A tyrosine set between a proline and a phenylalanine marks one loop of the target, an inorganic diphosphatase from a Poribacteria bacterium. All structures and binding effects here are predicted by computation, and none has been measured.

Target sequence: MNLLEVPIGRHAPGVINVVIEIPRGSKKRYQYNPQRHSFEVEYRFSISMPTEYGWIPETLSVDNEPLDAMVITKHLMQPGYVCEVRPIGTLKRKDKDHKVICVALNDDKCRHIQDTSDLDAKMLKKMTNFFEPYFELNGWLTVDETYELIRESYARYMANQKGAQNAVNNN

Starting minibinder, 78 residues: MRKKRTAEYDELLKELKKKLAEVKKALKKSGPNEDMQRQVDAMEDHAEINMREDYAASSPNVLRFMLERLERMLKELQ

A model of the two together, with the target as the first chain:
Amino acid sequence: MNLLEVPIGRHAPGVINVVIEIPRGSKKRYQYNPQRHSFEVEYRFSISMPTEYGWIPETLSVDNEPLDAMVITKHLMQPGYVCEVRPIGTLKRKDKDHKVICVALNDDKCRHIQDTSDLDAKMLKKMTNFFEPYFELNGWLTVDETYELIRESYARYMANQKGAQNAVNNN
Amino acid sequence: MRKKRTAEYDELLKELKKKLAEVKKALKKSGPNEDMQRQVDAMEDHAEINMREDYAASSPNVLRFMLERLERMLKELQ
Repeated sequence: MNLLEVPIGRHAPGVINVVIEIPRGSKKRYQYNPQRHSFEVEYRFSISMPTEYGWIPETLSVDNEPLDAMVITKHLMQPGYVCEVRPIGTLKRKDKDHKVICVALNDDKCRHIQDTSDLDAKMLKKMTNFFEPYFELNGWLTVDETYELIRESYARYMANQKGAQNAVNNN
Repeated sequence: MRKKRTAEYDELLKELKKKLAEVKKALKKSGPNEDMQRQVDAMEDHAEINMREDYAASSPNVLRFMLERLERMLKELQ
């Protein structure tokens, strides 16, 4: 299965899929290559990835890349794993490369978490420490604002699919 | 695919290392600042990785942001 074709999830935005690209603890920056059906190391981080990390399928942000997600869970995952998650907020970056914060749907340690204010200070700091040396952070979106971001990004993805179809037909 | 380093990238990397040394010196004089030290250590590790590799580990804009952050740190420490 081409991982670019994974659906967003039938209960979006409240329950969605994330395709894991970079597992927690990794210093390797994996990137999915759809032609070779592989995850290839693009470069290495100086700081380990603090959470499971990947993209939300069937989304496009304003930079024409899928929305990225950080997935909080006790479970370790591998590149290519499709994880069902609940979004709980968004870490904003001034460069607009926002990170949707999620918890794994079936992780019993996460059942009480409704939004980022339910996360302990150590987890919040761990996530911000990963980006802060390299990027300007710009606060947080609420759960409701995060749902709207996901809906907008899904709609943009669907509109782009129509545009690509029309361009092929007109060429 | 690994991005090849440009001369501009190399110049930014050299300037980054120089600014890191300045900030590290200022941090020693000002006393403990755990958060700032952590960020400086992360930036230094990043610069070291780039010096050992033939490819760019980040974009030039990331290097420029780190330089700006280090300049703000120096002002705060003065």

Each mutant carries swaps in the parent sequence, meaning the best binder design so far. The first parent is the starting design, which cannot be placed on the target with confidence.

## Mutant 1: position 65

The swap is glycine in place of Phe65, a helix 3 residue with no reliable contacts to report. Versus the parent sequence, the mutant is predicted to bind worse and is dropped. It has no dependable placement either, so contacts cannot explain the difference.

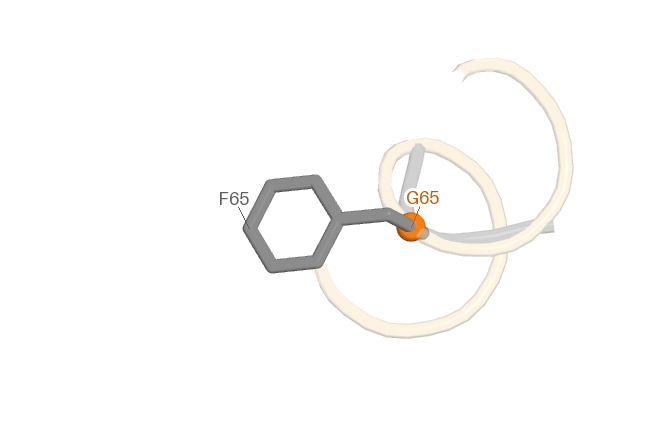
Glycine in place of Phe65, with the old side chain gray and the new residue orange; target residues, blue in close-ups, are too distant to appear. Throughout, dashed lines are the polar contacts of just the one model drawn; the description keeps to bonds found in a majority of the models.

## Mutant 2: position 66

Leucine goes in place of Met66, the next residue in helix 3, whose contacts are also unknown. The mutant's predicted binding underperforms the parent sequence, so methionine stays. Neither design docks convincingly, leaving the cause open.

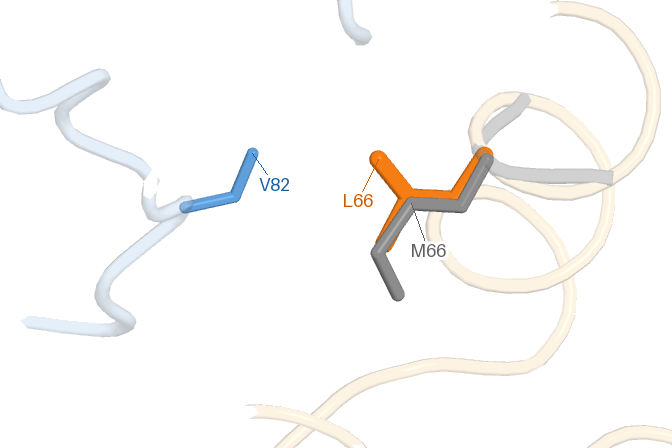
Leucine in place of Met66, with the old binder overlaid on the new pose beside target Val82.

## Mutant 3: position 38

Helix 2 receives tyrosine in place of Arg38, which has no assignable partner. Interaction with the target is predicted to be favoured, and this mutant becomes the parent sequence. The binder now has a credible placement, with Tyr38 against target Ile47 and Asn129. A ring probably suits this partly nonpolar patch better than a flexible, charged side chain.

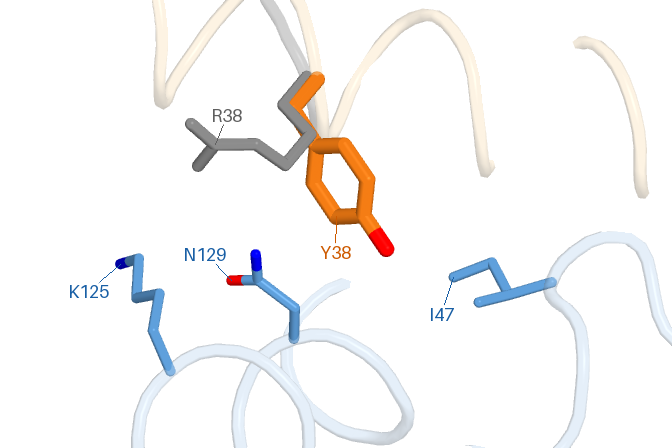
Tyrosine in place of Arg38, with target Ile47, Lys125 and Asn129.

## Mutant 4: position 66

The swap is phenylalanine in place of Met66, which now rests against target Tyr134. Versus the parent sequence, the mutant is predicted to bind far worse and is discarded. Its placement becomes uncertain. Since leucine also lost ground, though in an earlier parent, this position may need methionine's slim, unbranched chain.

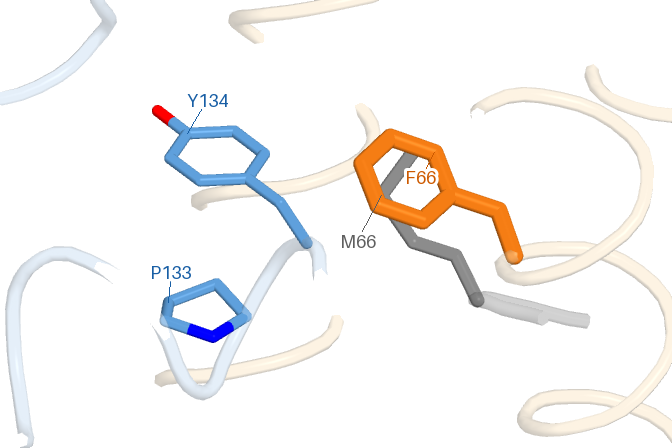
Phenylalanine in place of Met66, with target Pro133 and Tyr134.

## Mutant 5: positions 38 and 49

Helix 2 takes arginine in place of Tyr38 and glycine in place of Ile49. The tyrosine touches target Ile47 and Asn129, and the isoleucine touches target Ser46. Modelled binding underperforms the parent sequence, which is retained. No reliable pose remains. Both swaps remove packing surface, and glycine can weaken a helix, so either could be responsible.

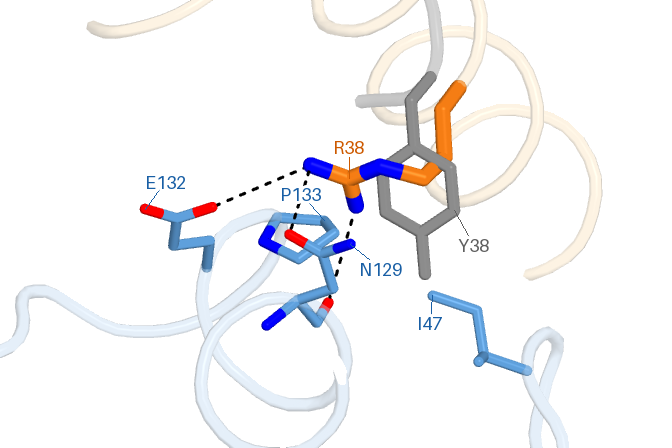
Arginine in place of Tyr38, with target Ile47, Asn129, Glu132 and Pro133.

## Mutant 6: position 65

Isoleucine goes in place of Phe65, whose ring lies along the target loop at Pro133, Tyr134, Phe135 and Glu136. Interaction is predicted to be strongly disfavoured, so phenylalanine stays. The binder no longer docks convincingly. Hydrophobicity alone seems insufficient, perhaps because a short, branched chain cannot cover the loop as a flat ring does.

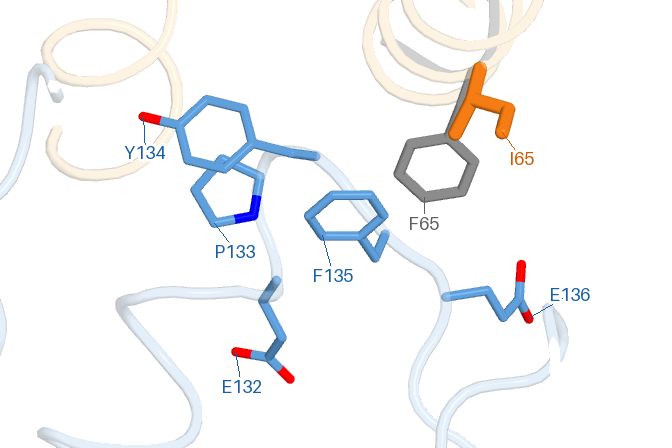
Isoleucine in place of Phe65, overlaid on the parent's pose beside target Glu132 through Glu136.

## Mutant 7: positions 38 and 69

This mutant has arginine in place of Tyr38 and isoleucine in place of Arg69. The tyrosine meets target Ile47 and Asn129, while Arg69, in helix 3, hydrogen-bonds to the backbone of target Glu132. Versus the parent sequence, the pair is predicted to bind far worse and is dropped. The pose is uncertain. Isoleucine's side chain cannot donate a hydrogen bond, which may compound the loss of the ring, but that swap is not tested alone.

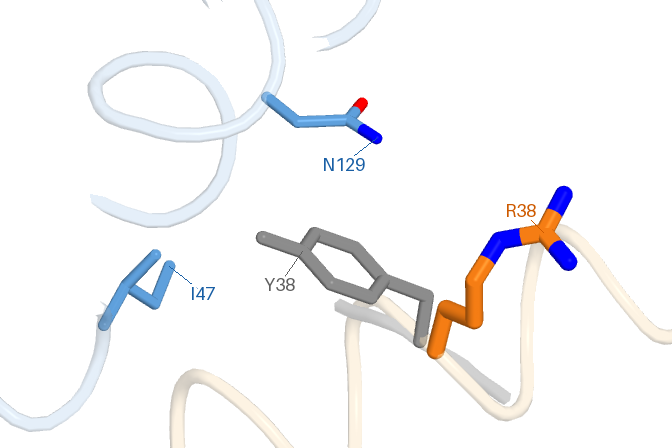
Arginine in place of Tyr38, overlaid on the parent's pose beside target Ile47 and Asn129.

## Mutant 8: positions 2 and 65

The swaps are glutamine in place of Arg2 and leucine in place of Phe65. Arg2, in the binder's opening loop, hydrogen-bonds to the backbone of target Glu42, and Phe65 covers target Pro133 through Glu136. Computed binding falls far short of the parent sequence, and neither swap is kept. The binder cannot be placed reliably. Leucine may be a poor substitute for the ring, although the glutamine could also contribute.

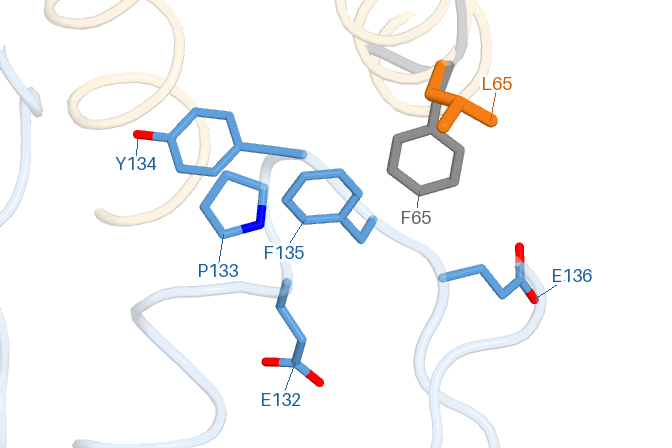
Leucine in place of Phe65, overlaid on the parent's pose beside target Glu132 through Glu136.

## Mutant 9: position 65

Glycine in place of Phe65 returns, now in a parent where the ring contacts target Pro133 through Glu136. Interaction is expected to be heavily disfavoured, and the parent sequence stands. No trustworthy pose survives, plausibly because glycine removes the whole side chain and loosens helix 3.

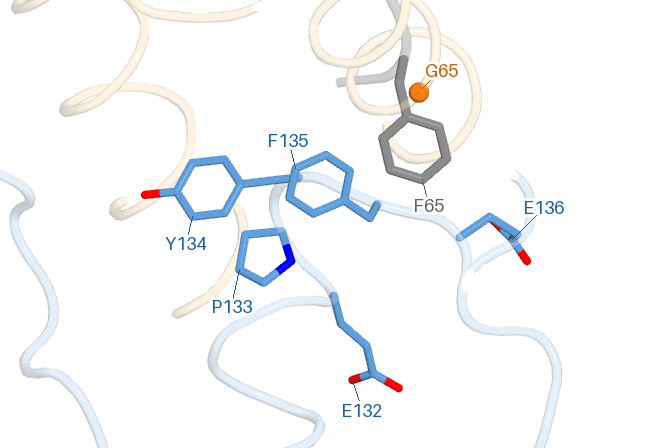
Glycine in place of Phe65, with target Glu132 through Glu136.

## Mutant 10: positions 45 and 69

Glutamate goes in place of Asp45, which touches target Ser46 from helix 2, and lysine in place of Arg69, which bonds to the backbone of target Glu132. Versus the parent sequence, the mutant is predicted to bind better, and both swaps carry forward. Each new residue keeps its predecessor's charge and contact, while binder Phe65 loses touch with target Pro133. Altered reach may improve the fit, but this comparison cannot credit either swap alone.

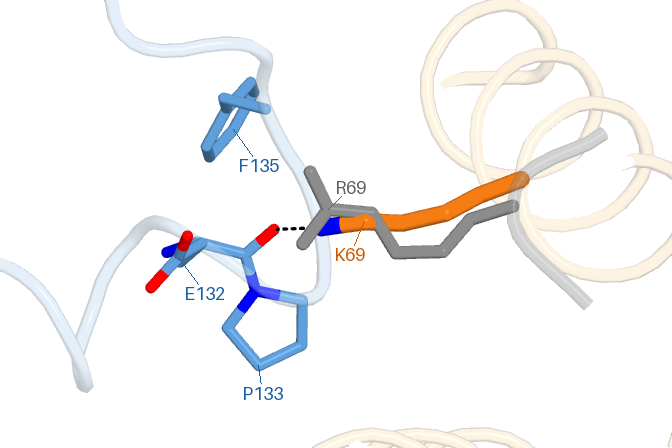
Lysine in place of Arg69, with target Glu132, Pro133 and Phe135.

## Mutant 11: position 72

Helix 3 takes lysine in place of Arg72, which has no lasting contact with the target. Predicted binding roughly parallels the parent sequence, which stays unchanged. Lysine finds no steady partner either, so keeping the charge at this unengaged position probably alters little.

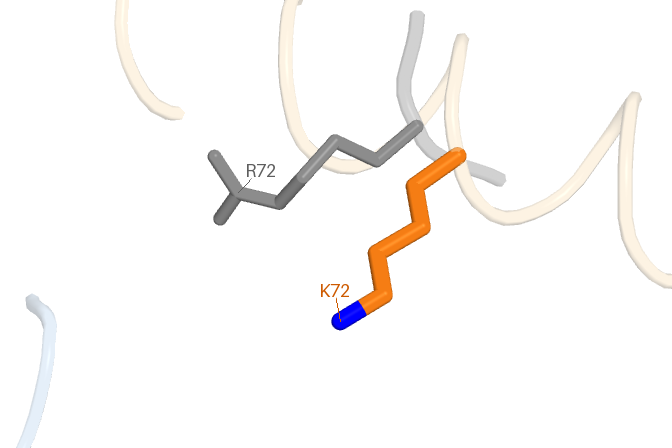
Lysine in place of Arg72, with no target residue near enough to draw.

## Mutant 12: position 45

Aspartate goes back in place of Glu45, which lies against target Ser46, while binder Lys69 remains. Interaction is predicted to be strongly disfavoured, so glutamate stays. Aspartate still touches target Ser46, but the binder shifts and its Asp35 loses a salt bridge to target Lys125. At least alongside Lys69, the longer acid appears to hold helix 2 where that distant charge pair can form.

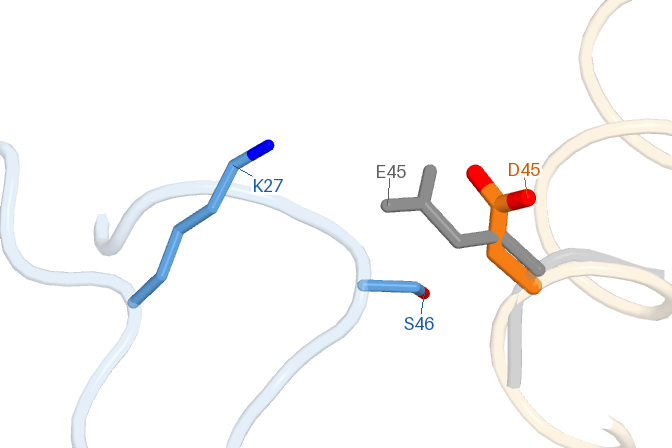
Aspartate in place of Glu45, with target Lys27 and Ser46.

## Mutant 13: positions 2 and 65

This mutant has isoleucine in place of Arg2 and methionine in place of Phe65. The arginine leans on target Glu42 and bonds to its backbone, and the ring meets target Tyr134, Phe135 and Glu136. Versus the parent sequence, predicted binding is far worse, and both swaps are dropped. The placement becomes unreliable. Losing the hydrogen bond, the rigid ring or both could explain this.

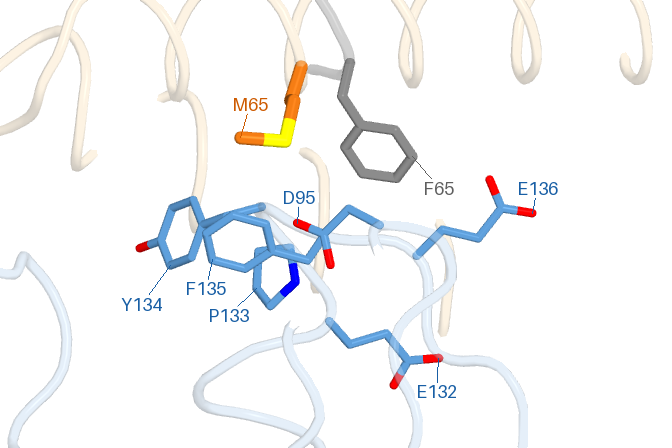
Methionine in place of Phe65, with target Asp95 and Glu132 through Glu136.

## Mutant 14: positions 2 and 65

The swaps are tyrosine in place of Arg2, the partner of target Glu42, and glycine in place of Phe65, which covers target Tyr134 through Glu136. Modelled binding greatly underperforms the parent sequence, so neither is kept. Here a pose persists: Tyr2 makes a backbone hydrogen bond with target Glu42, and binder Lys69 gains contact with target Pro133. Gly65 has no stable contact, and the missing ring is the likeliest cause, given mutant 9.

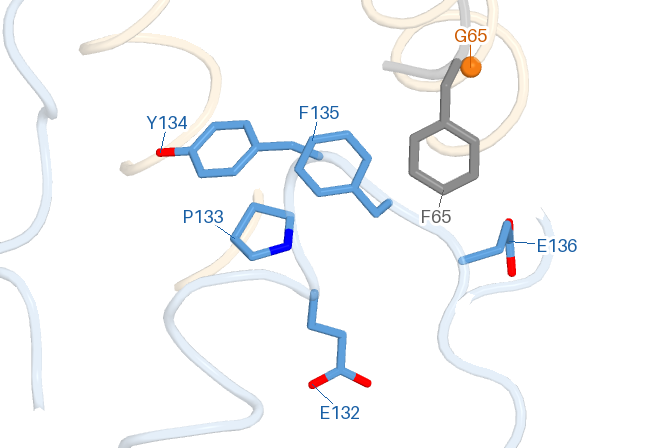
Glycine in place of Phe65, with the target stretch from Glu132 to Glu136.

## Mutant 15: position 58

Tyrosine goes in place of Ser58, which sits in the loop before helix 3 without a steady target partner. Interaction is predicted to be favoured, and the mutant becomes the parent sequence. Tyr58 reaches target Tyr43, Tyr134 and Phe135. Its ring probably buries surface in an aromatic cluster that serine is too small to reach.

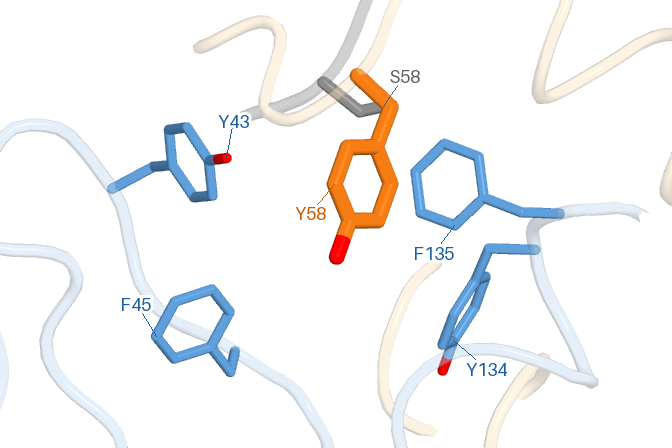
Tyrosine in place of Ser58, with target Tyr43, Phe45, Tyr134 and Phe135.

## Mutant 16: position 46

Helix 2 takes phenylalanine in place of His46, which rests on target Tyr134. Predicted binding outperforms the parent sequence, and the swap is kept. Phe46 meets the same tyrosine, so the gain may come from a larger, less polar ring that is easier to bury.

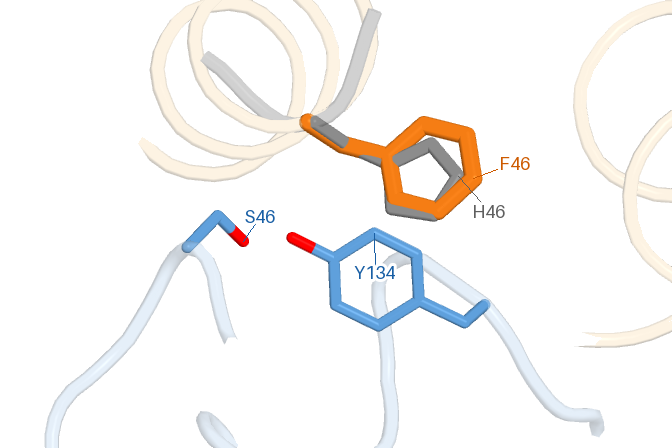
Phenylalanine in place of His46, with target Ser46 and Tyr134.

## What the target wants from a binder

Mutant 16 is the best design overall, with a confidently modelled interface and far better predicted binding than the start. It carries Tyr38, Glu45, Phe46, Tyr58 and Lys69.

Final sequence: MRKKRTAEYDELLKELKKKLAEVKKALKKSGPNEDMQYQVDAMEEFAEINMREDYAAYSPNVLRFMLEKLERMLKELQ

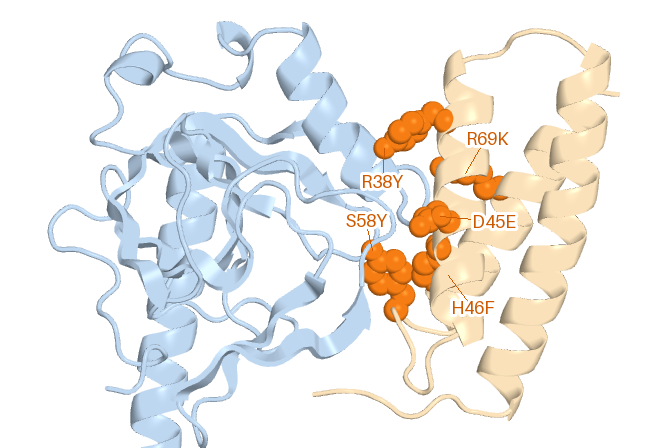
The final complex, with the target pale blue, the binder pale orange and side chains that differ from the start as orange spheres.

The predictions favour a largely nonpolar surround for target Tyr134. The binder supplies phenylalanines at 46 and 65, a flexible methionine at 66 and a tyrosine at 58 that also reaches target Tyr43 and Phe135. Binder Gln39, Ala42, Met43 and Val62 meet the same target loop, but no swap tests them.

Around this core, they favour tyrosine at binder position 38, which in the final model rests on target Asn129 and hydrogen-bonds to its backbone. They also favour glutamate at 45 against target Ser46, together with lysine at 69 bonding to the backbone of target Glu132. Binder Asp35 pairs with target Lys125, and binder Arg2 now bonds to the backbone of target Val41, though neither is varied alone.

The swaps to avoid, by these predictions, are glycine or an aliphatic chain at binder position 65, leucine or phenylalanine at 66, arginine at 38, and aspartate at 45 alongside Lys69.